Scientist: The target is a bacterial HPt domain-containing protein, possibly just one domain of it. Its site is mostly helical, with a little strand and loop, and the binder is a nanobody.

Target sequence: MTQSGYTVTVAKDLADLIPSFMSNRRKELETLRTALAASDFEELRRLGHRMKGAGSSYGFDLVSTIGKTIEDAAKASDAATIGSNLDTYEDYLAKVEIVYE

Starting nanobody: QLQLVESGGGLVQAGGSLRLSCTASGRSFAMGWFRQGPGKEREFVASIDYSGSSTYYADSVKGRFTISRDNAKNTLYLQMNSLKSEDTAVYYCAKSDDVPYDDLEYWIEGGTVWGKGTRVTVSS

Structure prediction before any mutation:
């Protein structure tokens, strides 16, 4: 059963790396929420930049999009945009299904 | 607990060739080589993506060095040709699971795992 809106296709030869990649994304979410609570916008910018790169490395396009949005919002000290994007990220990580080819 | 073990360093004459190897205890997404010359900061040499098909090189080594990997053996290689005295350094294998191979900012900003290094000395 395909969940609505969140399916990622990943090369089969990356399959053994995906559990670690997903675990790193959940740790990343926690770190981002801590930085936001501290209003640490330089850390948020840095983490958003890394998140963008991690998404593109594994073909997780929404992760890359959220990462870029957080990076840009951090440059503008826009905490509200960052907060809403972390909520989207949490929902995404809970729902995403991975298809291997 | 992932270990990176470099080998293949040694003394070589200028103009010569050397091949470095790095064996990892497990599979990594992005891998690369860095080096540190006497009295210098560690600098980027080359990196390679998970499949081995995409590579990125420092300008100082382009056309002379070739990075490659063998994922069945969890091994990274650096073929170094036309060696110069300025290539004298300790060479470090590196890996990161989340970074693009071609964005040095990611390699520098943490999350990189380093080997212990192998020494290359280029004599004239």
């Amino acid at each position: 059963m395909t969940q609505s809106g969140y399916t990622v296709t990943v090369a089969k030869d990356l399959a053994d790396l995906i559990p670690s990649f997903m675990s790193n994304r959940r740790k990343e979410l926690e770190t981002l929420r801590t930085a936001l609570a501290a209003s640490d916008f330089e850390e948020l910018r840095r983490l958003g930049h890394r998140m963008k790169g991690a998404g593109s490395s594994y073909g997780f396009d929404l992760v890359s999009t959220i990462g870029k949005t957080i990076e840009d919002a951090a440059k503008a000290s826009d905490a509200a945009t960052i907060g809403s994007n972390l909520d989207t990220y949490e929902d995404y990580l809970a729902k995403v299904e991975i298809v291997y080819e | 607990q992932l270990q990176l073990v470099e080998s293949g360093g040694g003394l070589v004459q200028a103009g010569g060739s050397l091949r470095l190897s790095c064996t990892a205890s497990g599979r990594s997404f992005a891998m690369g080589w860095f080096r540190q010359g006497p009295g210098k900061e560690r600098e980027f040499v080359a990196s390679i993506d998970y499949s081995g098909s995409s590579t990125y090189y420092a300008d100082s080594v382009k056309g002379r060095f070739t990075i490659s990997r063998d994922n069945a053996k969890n091994t990274l290689y650096l073929q170094m040709n036309s060696l110069k005295s300025e290539d004298t350094a300790v060479y470090y294998c590196a890996k990161s699971d989340d970074v693009p191979y071609d964005d040095l900012e990611y390699w520098i900003e943490g999350g990189t795992v380093w080997g212990k290094g192998t020494r290359v000395t280029v004599s004239s």

Colleague: Structures and binding effects alike are computed here, not measured. Numbering runs sequentially along each chain, with no antibody scheme, and every swap is in the binder.

Scientist: How would D97→K change engagement with the target?

Colleague: It weakens predicted engagement, so the starting design stays. Binder D97 hydrogen-bonds through its backbone to target Y58, whereas the lysine design has no reliable placement. Charge reversal near an arginine-bearing surface may be responsible.

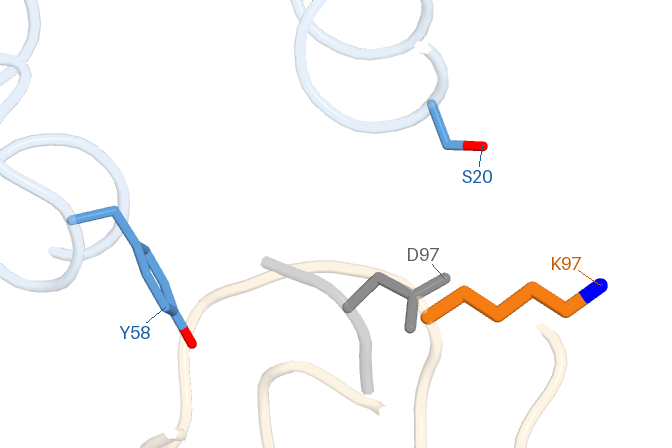
D97→K beside target S20 and Y58, with the old side chain gray, the new one orange and target residues blue. Each close-up shows one of several predicted models, with close polar atoms joined by dashes; the description keeps to bonds found in a majority of the models.

Scientist: Does V99→F tend to improve or spoil binding?

Colleague: It greatly improves predicted binding, making this the best design so far. Valine only grazes target R50 and S57, while phenylalanine nestles among target F21, R25, A54, S57, Y58, F60 and V63, apparently filling a largely hydrophobic pocket. The pose shifts too: binder F29 gains target I18 and F21, while binder R27 loses its salt bridge to target D16.

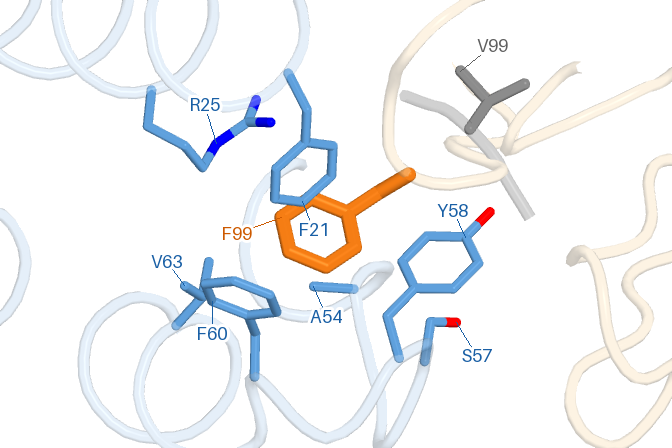
V99→F with target F21, R25, A54, S57, Y58, F60 and V63.

Scientist: What happens if we add D49→R?

Colleague: Predicted binding gets much weaker. Aspartate rests against target Y58, but with arginine the complex has no dependable arrangement. A long, positive side chain may not fit there.

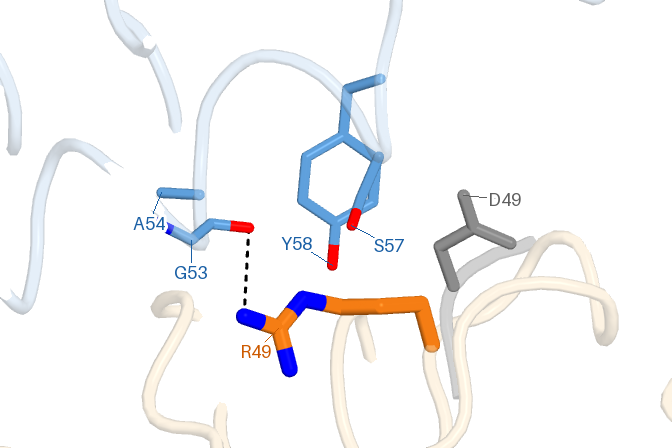
D49→R with target G53, A54, S57 and Y58.

Scientist: Would you call F99→I better, worse or a tie?

Colleague: Far worse, by prediction. Isoleucine touches target R25, G53 and A54 but misses the aromatic residues F21, Y58 and F60. Since valine also falls short, the pocket seems to need a large ring's reach as well as hydrophobicity.

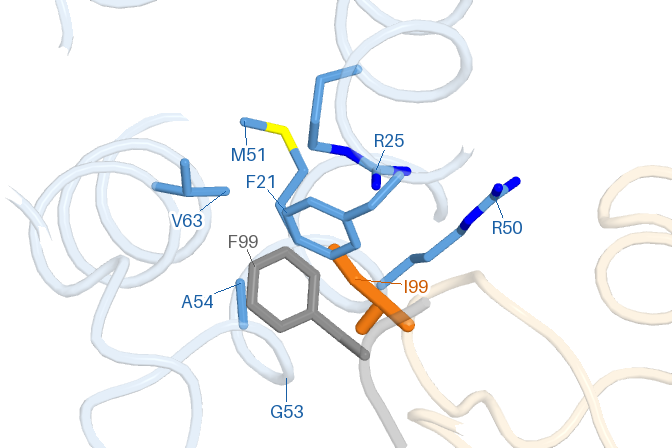
F99→I with target F21, R25, G53, A54 and V63.

Scientist: True or false: against the best design so far, Y101→T changes binding very little.

Colleague: False; modelled binding deteriorates. Tyrosine lies against target R50 and A54, whereas threonine scarcely reaches R50, probably because it is too short. Binder D98 also loses its backbone hydrogen bond to target Y58.

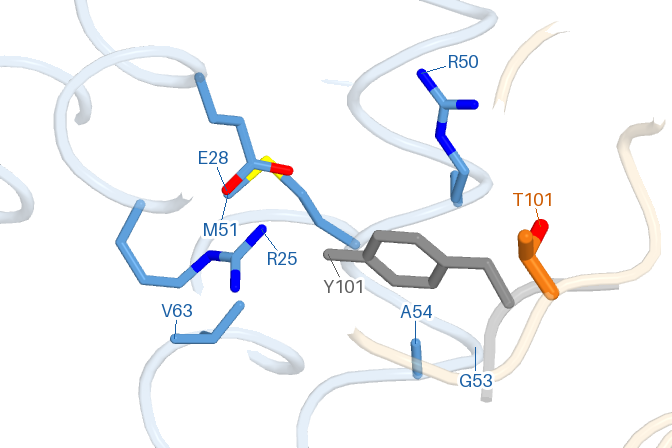
Y101→T with target E28, R50 and A54.

Scientist: How would Y50→I change engagement?

Colleague: It weakens predicted engagement. Binder Y50 contacts target A11 and L14 and hydrogen-bonds to D13. Isoleucine meets target L14 and Y58 but cannot make that bond. A new salt bridge from binder D98 to target R50 apparently fails to compensate.

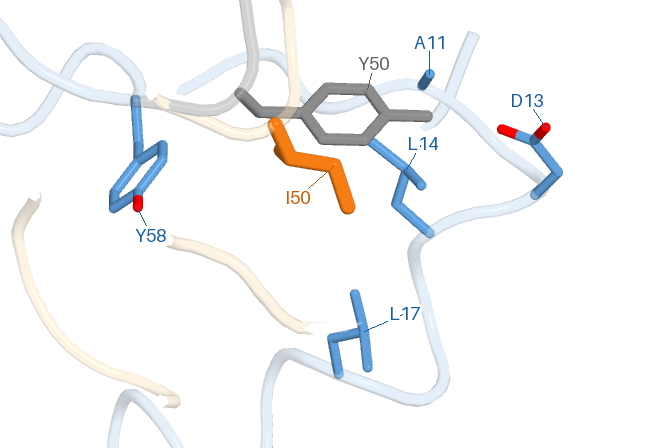
Y50→I with target A11, D13, L14 and Y58.

Scientist: Does F29→R help or spoil binding?

Colleague: It is predicted to spoil it badly. Phenylalanine sits among target V10, L14, L17, I18, F21 and Y58, with a backbone hydrogen bond to Y58. Arginine yields no trustworthy pose, plausibly because burying a charge in that greasy patch is costly.

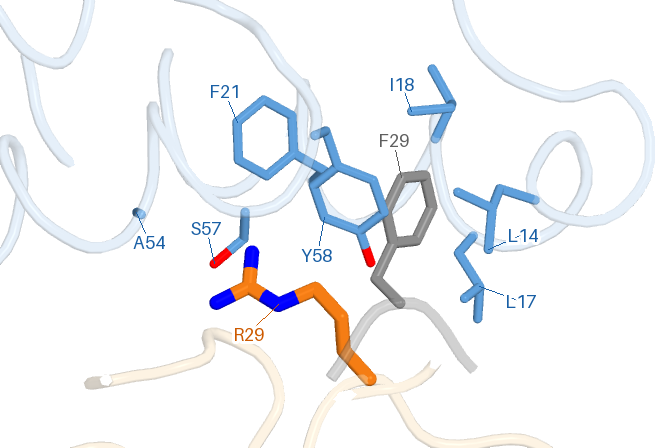
F29→R with target L14, L17, I18, F21 and Y58.

Scientist: What happens if we go with S54→M?

Colleague: Predicted binding is roughly unchanged, so serine stays. Serine skims target S56 and S57, and methionine settles against S57. Elsewhere, binder Y56 gains packing on target G53 and A54, while binder D98 loses its hydrogen bond to target N24. Such trades may cancel out.

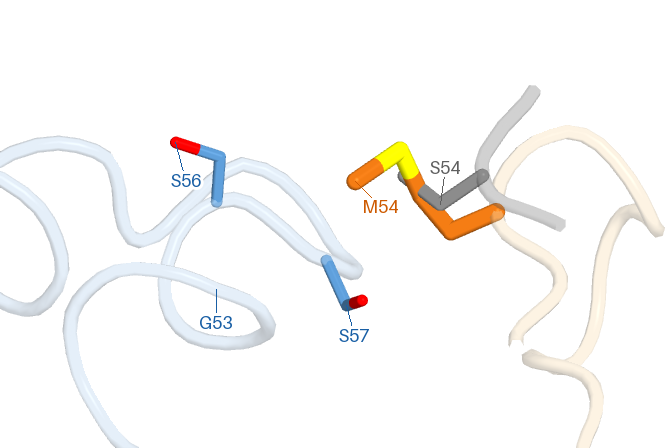
S54→M with target G53, S56 and S57.

Scientist: Better, worse or a tie for Y101→M?

Colleague: Far worse in the prediction. Methionine gives up the ring's packing against target R50 and A54, only brushing R50, and binder Y56 loses its hydrogen bond to target G53. A flexible hydrophobic chain seems a poor substitute for tyrosine.

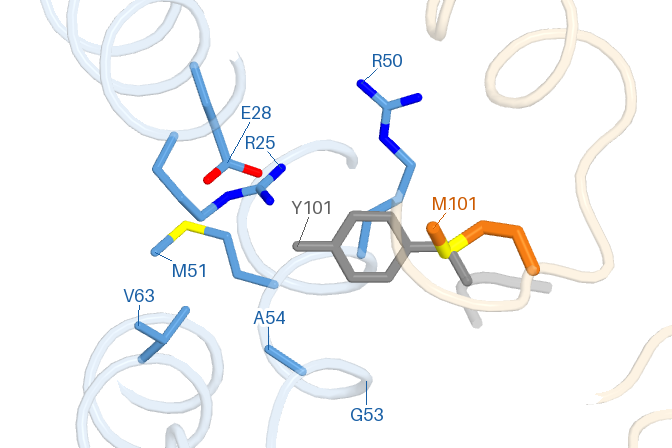
Y101→M with target E28, R50 and A54.

Scientist: True or false: F29→S makes little difference.

Colleague: False; computed binding deteriorates sharply. Serine hydrogen-bonds to target Y58 but abandons the hydrophobic patch around L14, L17, I18 and F21. Together with the arginine design, this suggests that nonpolar bulk matters here.

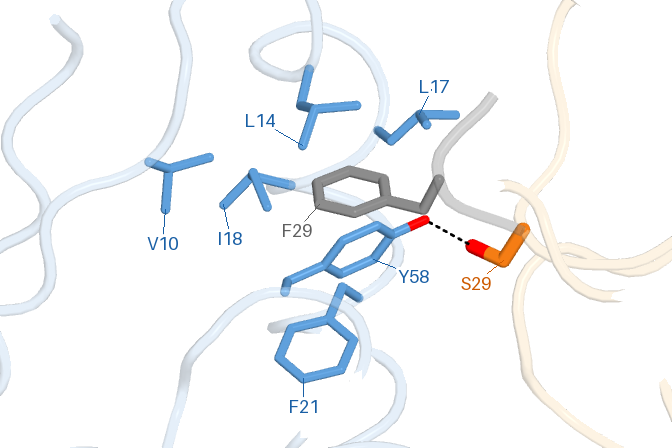
F29→S with target V10, L14, L17, I18, F21 and Y58.

Scientist: How would S28→M affect engagement?

Colleague: It greatly weakens predicted engagement. Both side chains merely graze target L14 and L17. Binder D97 loses contact with target L17, but the contacts do not really explain so large a drop.

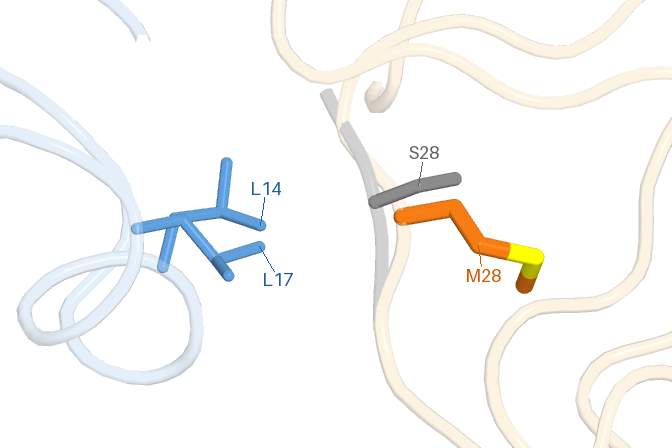
S28→M with target L14 and L17.

Scientist: Does Y101→Q tend to improve binding or spoil it?

Colleague: It tends to spoil predicted binding. Glutamine touches target G53 instead of R50 and A54, and binder F29, Y50 and Y56 lose contacts too. With threonine and methionine also falling behind, neither polarity nor length alone seems to replace the ring.

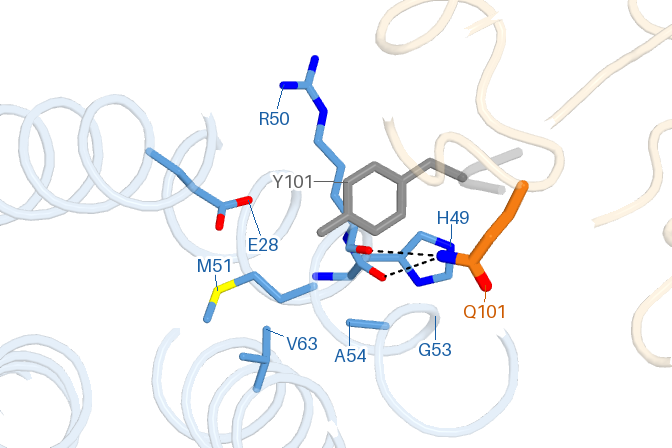
Y101→Q with target E28, R50, G53 and A54.

Scientist: What happens with Y106→S?

Colleague: Predicted binding improves greatly, and S106 joins F99 in the best design so far. Tyrosine simply leans on target R50, while serine keeps that contact and adds a hydrogen bond. Binder Y56 also gains packing against target G53 and A54. The smaller residue may let the surfaces settle together, despite binder E105 nearing the like-charged target E43 and binder D98 losing its hydrogen bond to target N24.

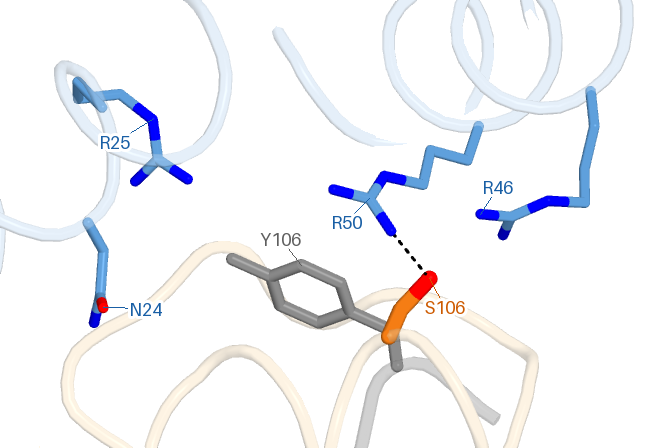
Y106→S with target N24, R25, R46 and R50.

Scientist: Is D98→E better, worse or a tie?

Colleague: Far worse, as modelled. Both acids touch target N24 and form a salt bridge with R25, but glutamate lacks the backbone hydrogen bond to target Y58. Binder Y101 also loses its hydrogen bond to target E28. The extra methylene may displace the loop.

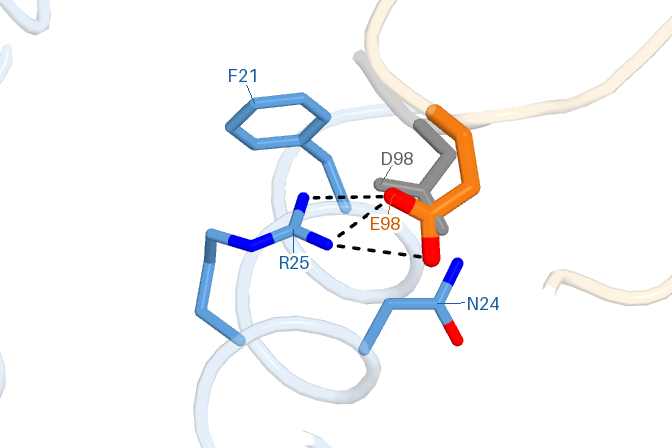
D98→E with target F21, N24 and R25.

Scientist: True or false: Y56→W changes binding very little.

Colleague: True, by prediction, so tyrosine stays. Both rings cover target G53 and A54. Tyrosine's hydrogen bond to the G53 backbone disappears, as does binder S54's to target S57, while binder Y50 gains contact with target Y58. The preserved aromatic packing may be enough.

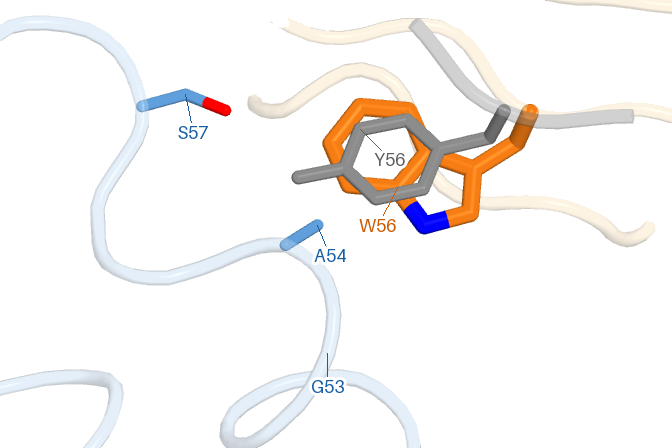
Y56→W with target G53, A54 and S57.

Scientist: How would Y50→L change engagement?

Colleague: It weakens predicted engagement severely. Like isoleucine, leucine touches target L14 and Y58 but forfeits A11 and the hydrogen bond to D13. Binder Y56 also loses its packing on target G53 and A54. Both swaps suggest that tyrosine's reach and hydroxyl matter.

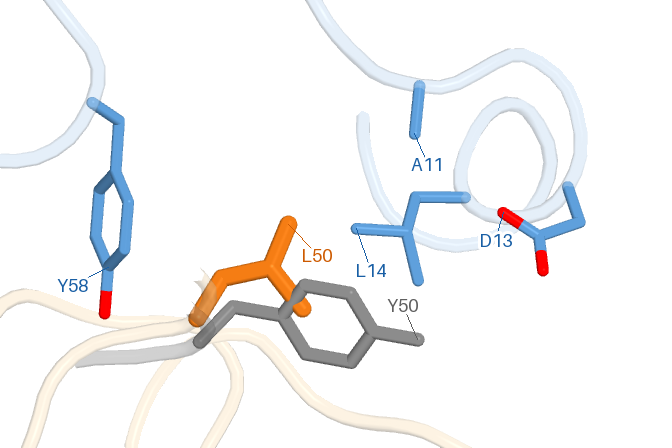
Y50→L with target A11, D13, L14 and Y58.

Scientist: Which design is best overall?

Colleague: The one carrying V99→F + Y106→S. It is predicted to bind far better than the start, with a confidently modelled interface.

Final sequence: QLQLVESGGGLVQAGGSLRLSCTASGRSFAMGWFRQGPGKEREFVASIDYSGSSTYYADSVKGRFTISRDNAKNTLYLQMNSLKSEDTAVYYCAKSDDFPYDDLESWIEGGTVWGKGTRVTVSS

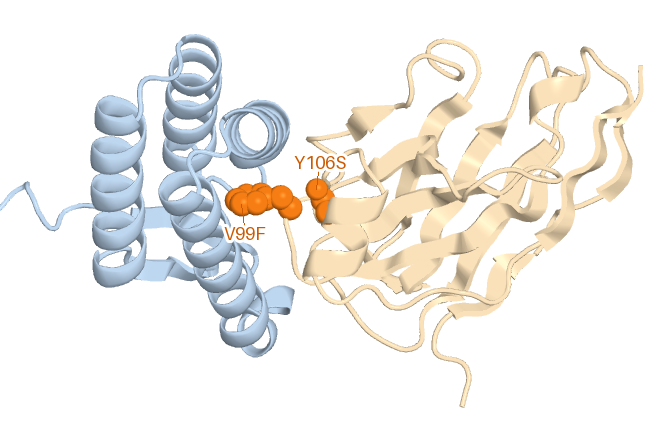
The final complex, with the target pale blue, the binder pale orange and the V99→F + Y106→S side chains as orange spheres.

Scientist: So what does this target want from a binder?

Colleague: The predictions favor phenylalanines at binder positions 29 and 99, covering the hydrophobic surface around target F21 and Y58. They favor tyrosines that both pack and hydrogen-bond at binder 50 and 101, reaching target D13 and E28 respectively. Aspartate suits binder 98, opposite target R25, and a small hydrogen-bonding serine suits 106, opposite target R50. Binder D103, E105 and E109 form salt bridges with target R46, though no swap tests them.

There is some latitude for methionine at binder 54 or tryptophan at 56. The predictions disfavor positive replacements at binder 29, 49 and 97, methionine at 28, a longer acid at 98, and losing the rings at 29, 50, 99 or 101.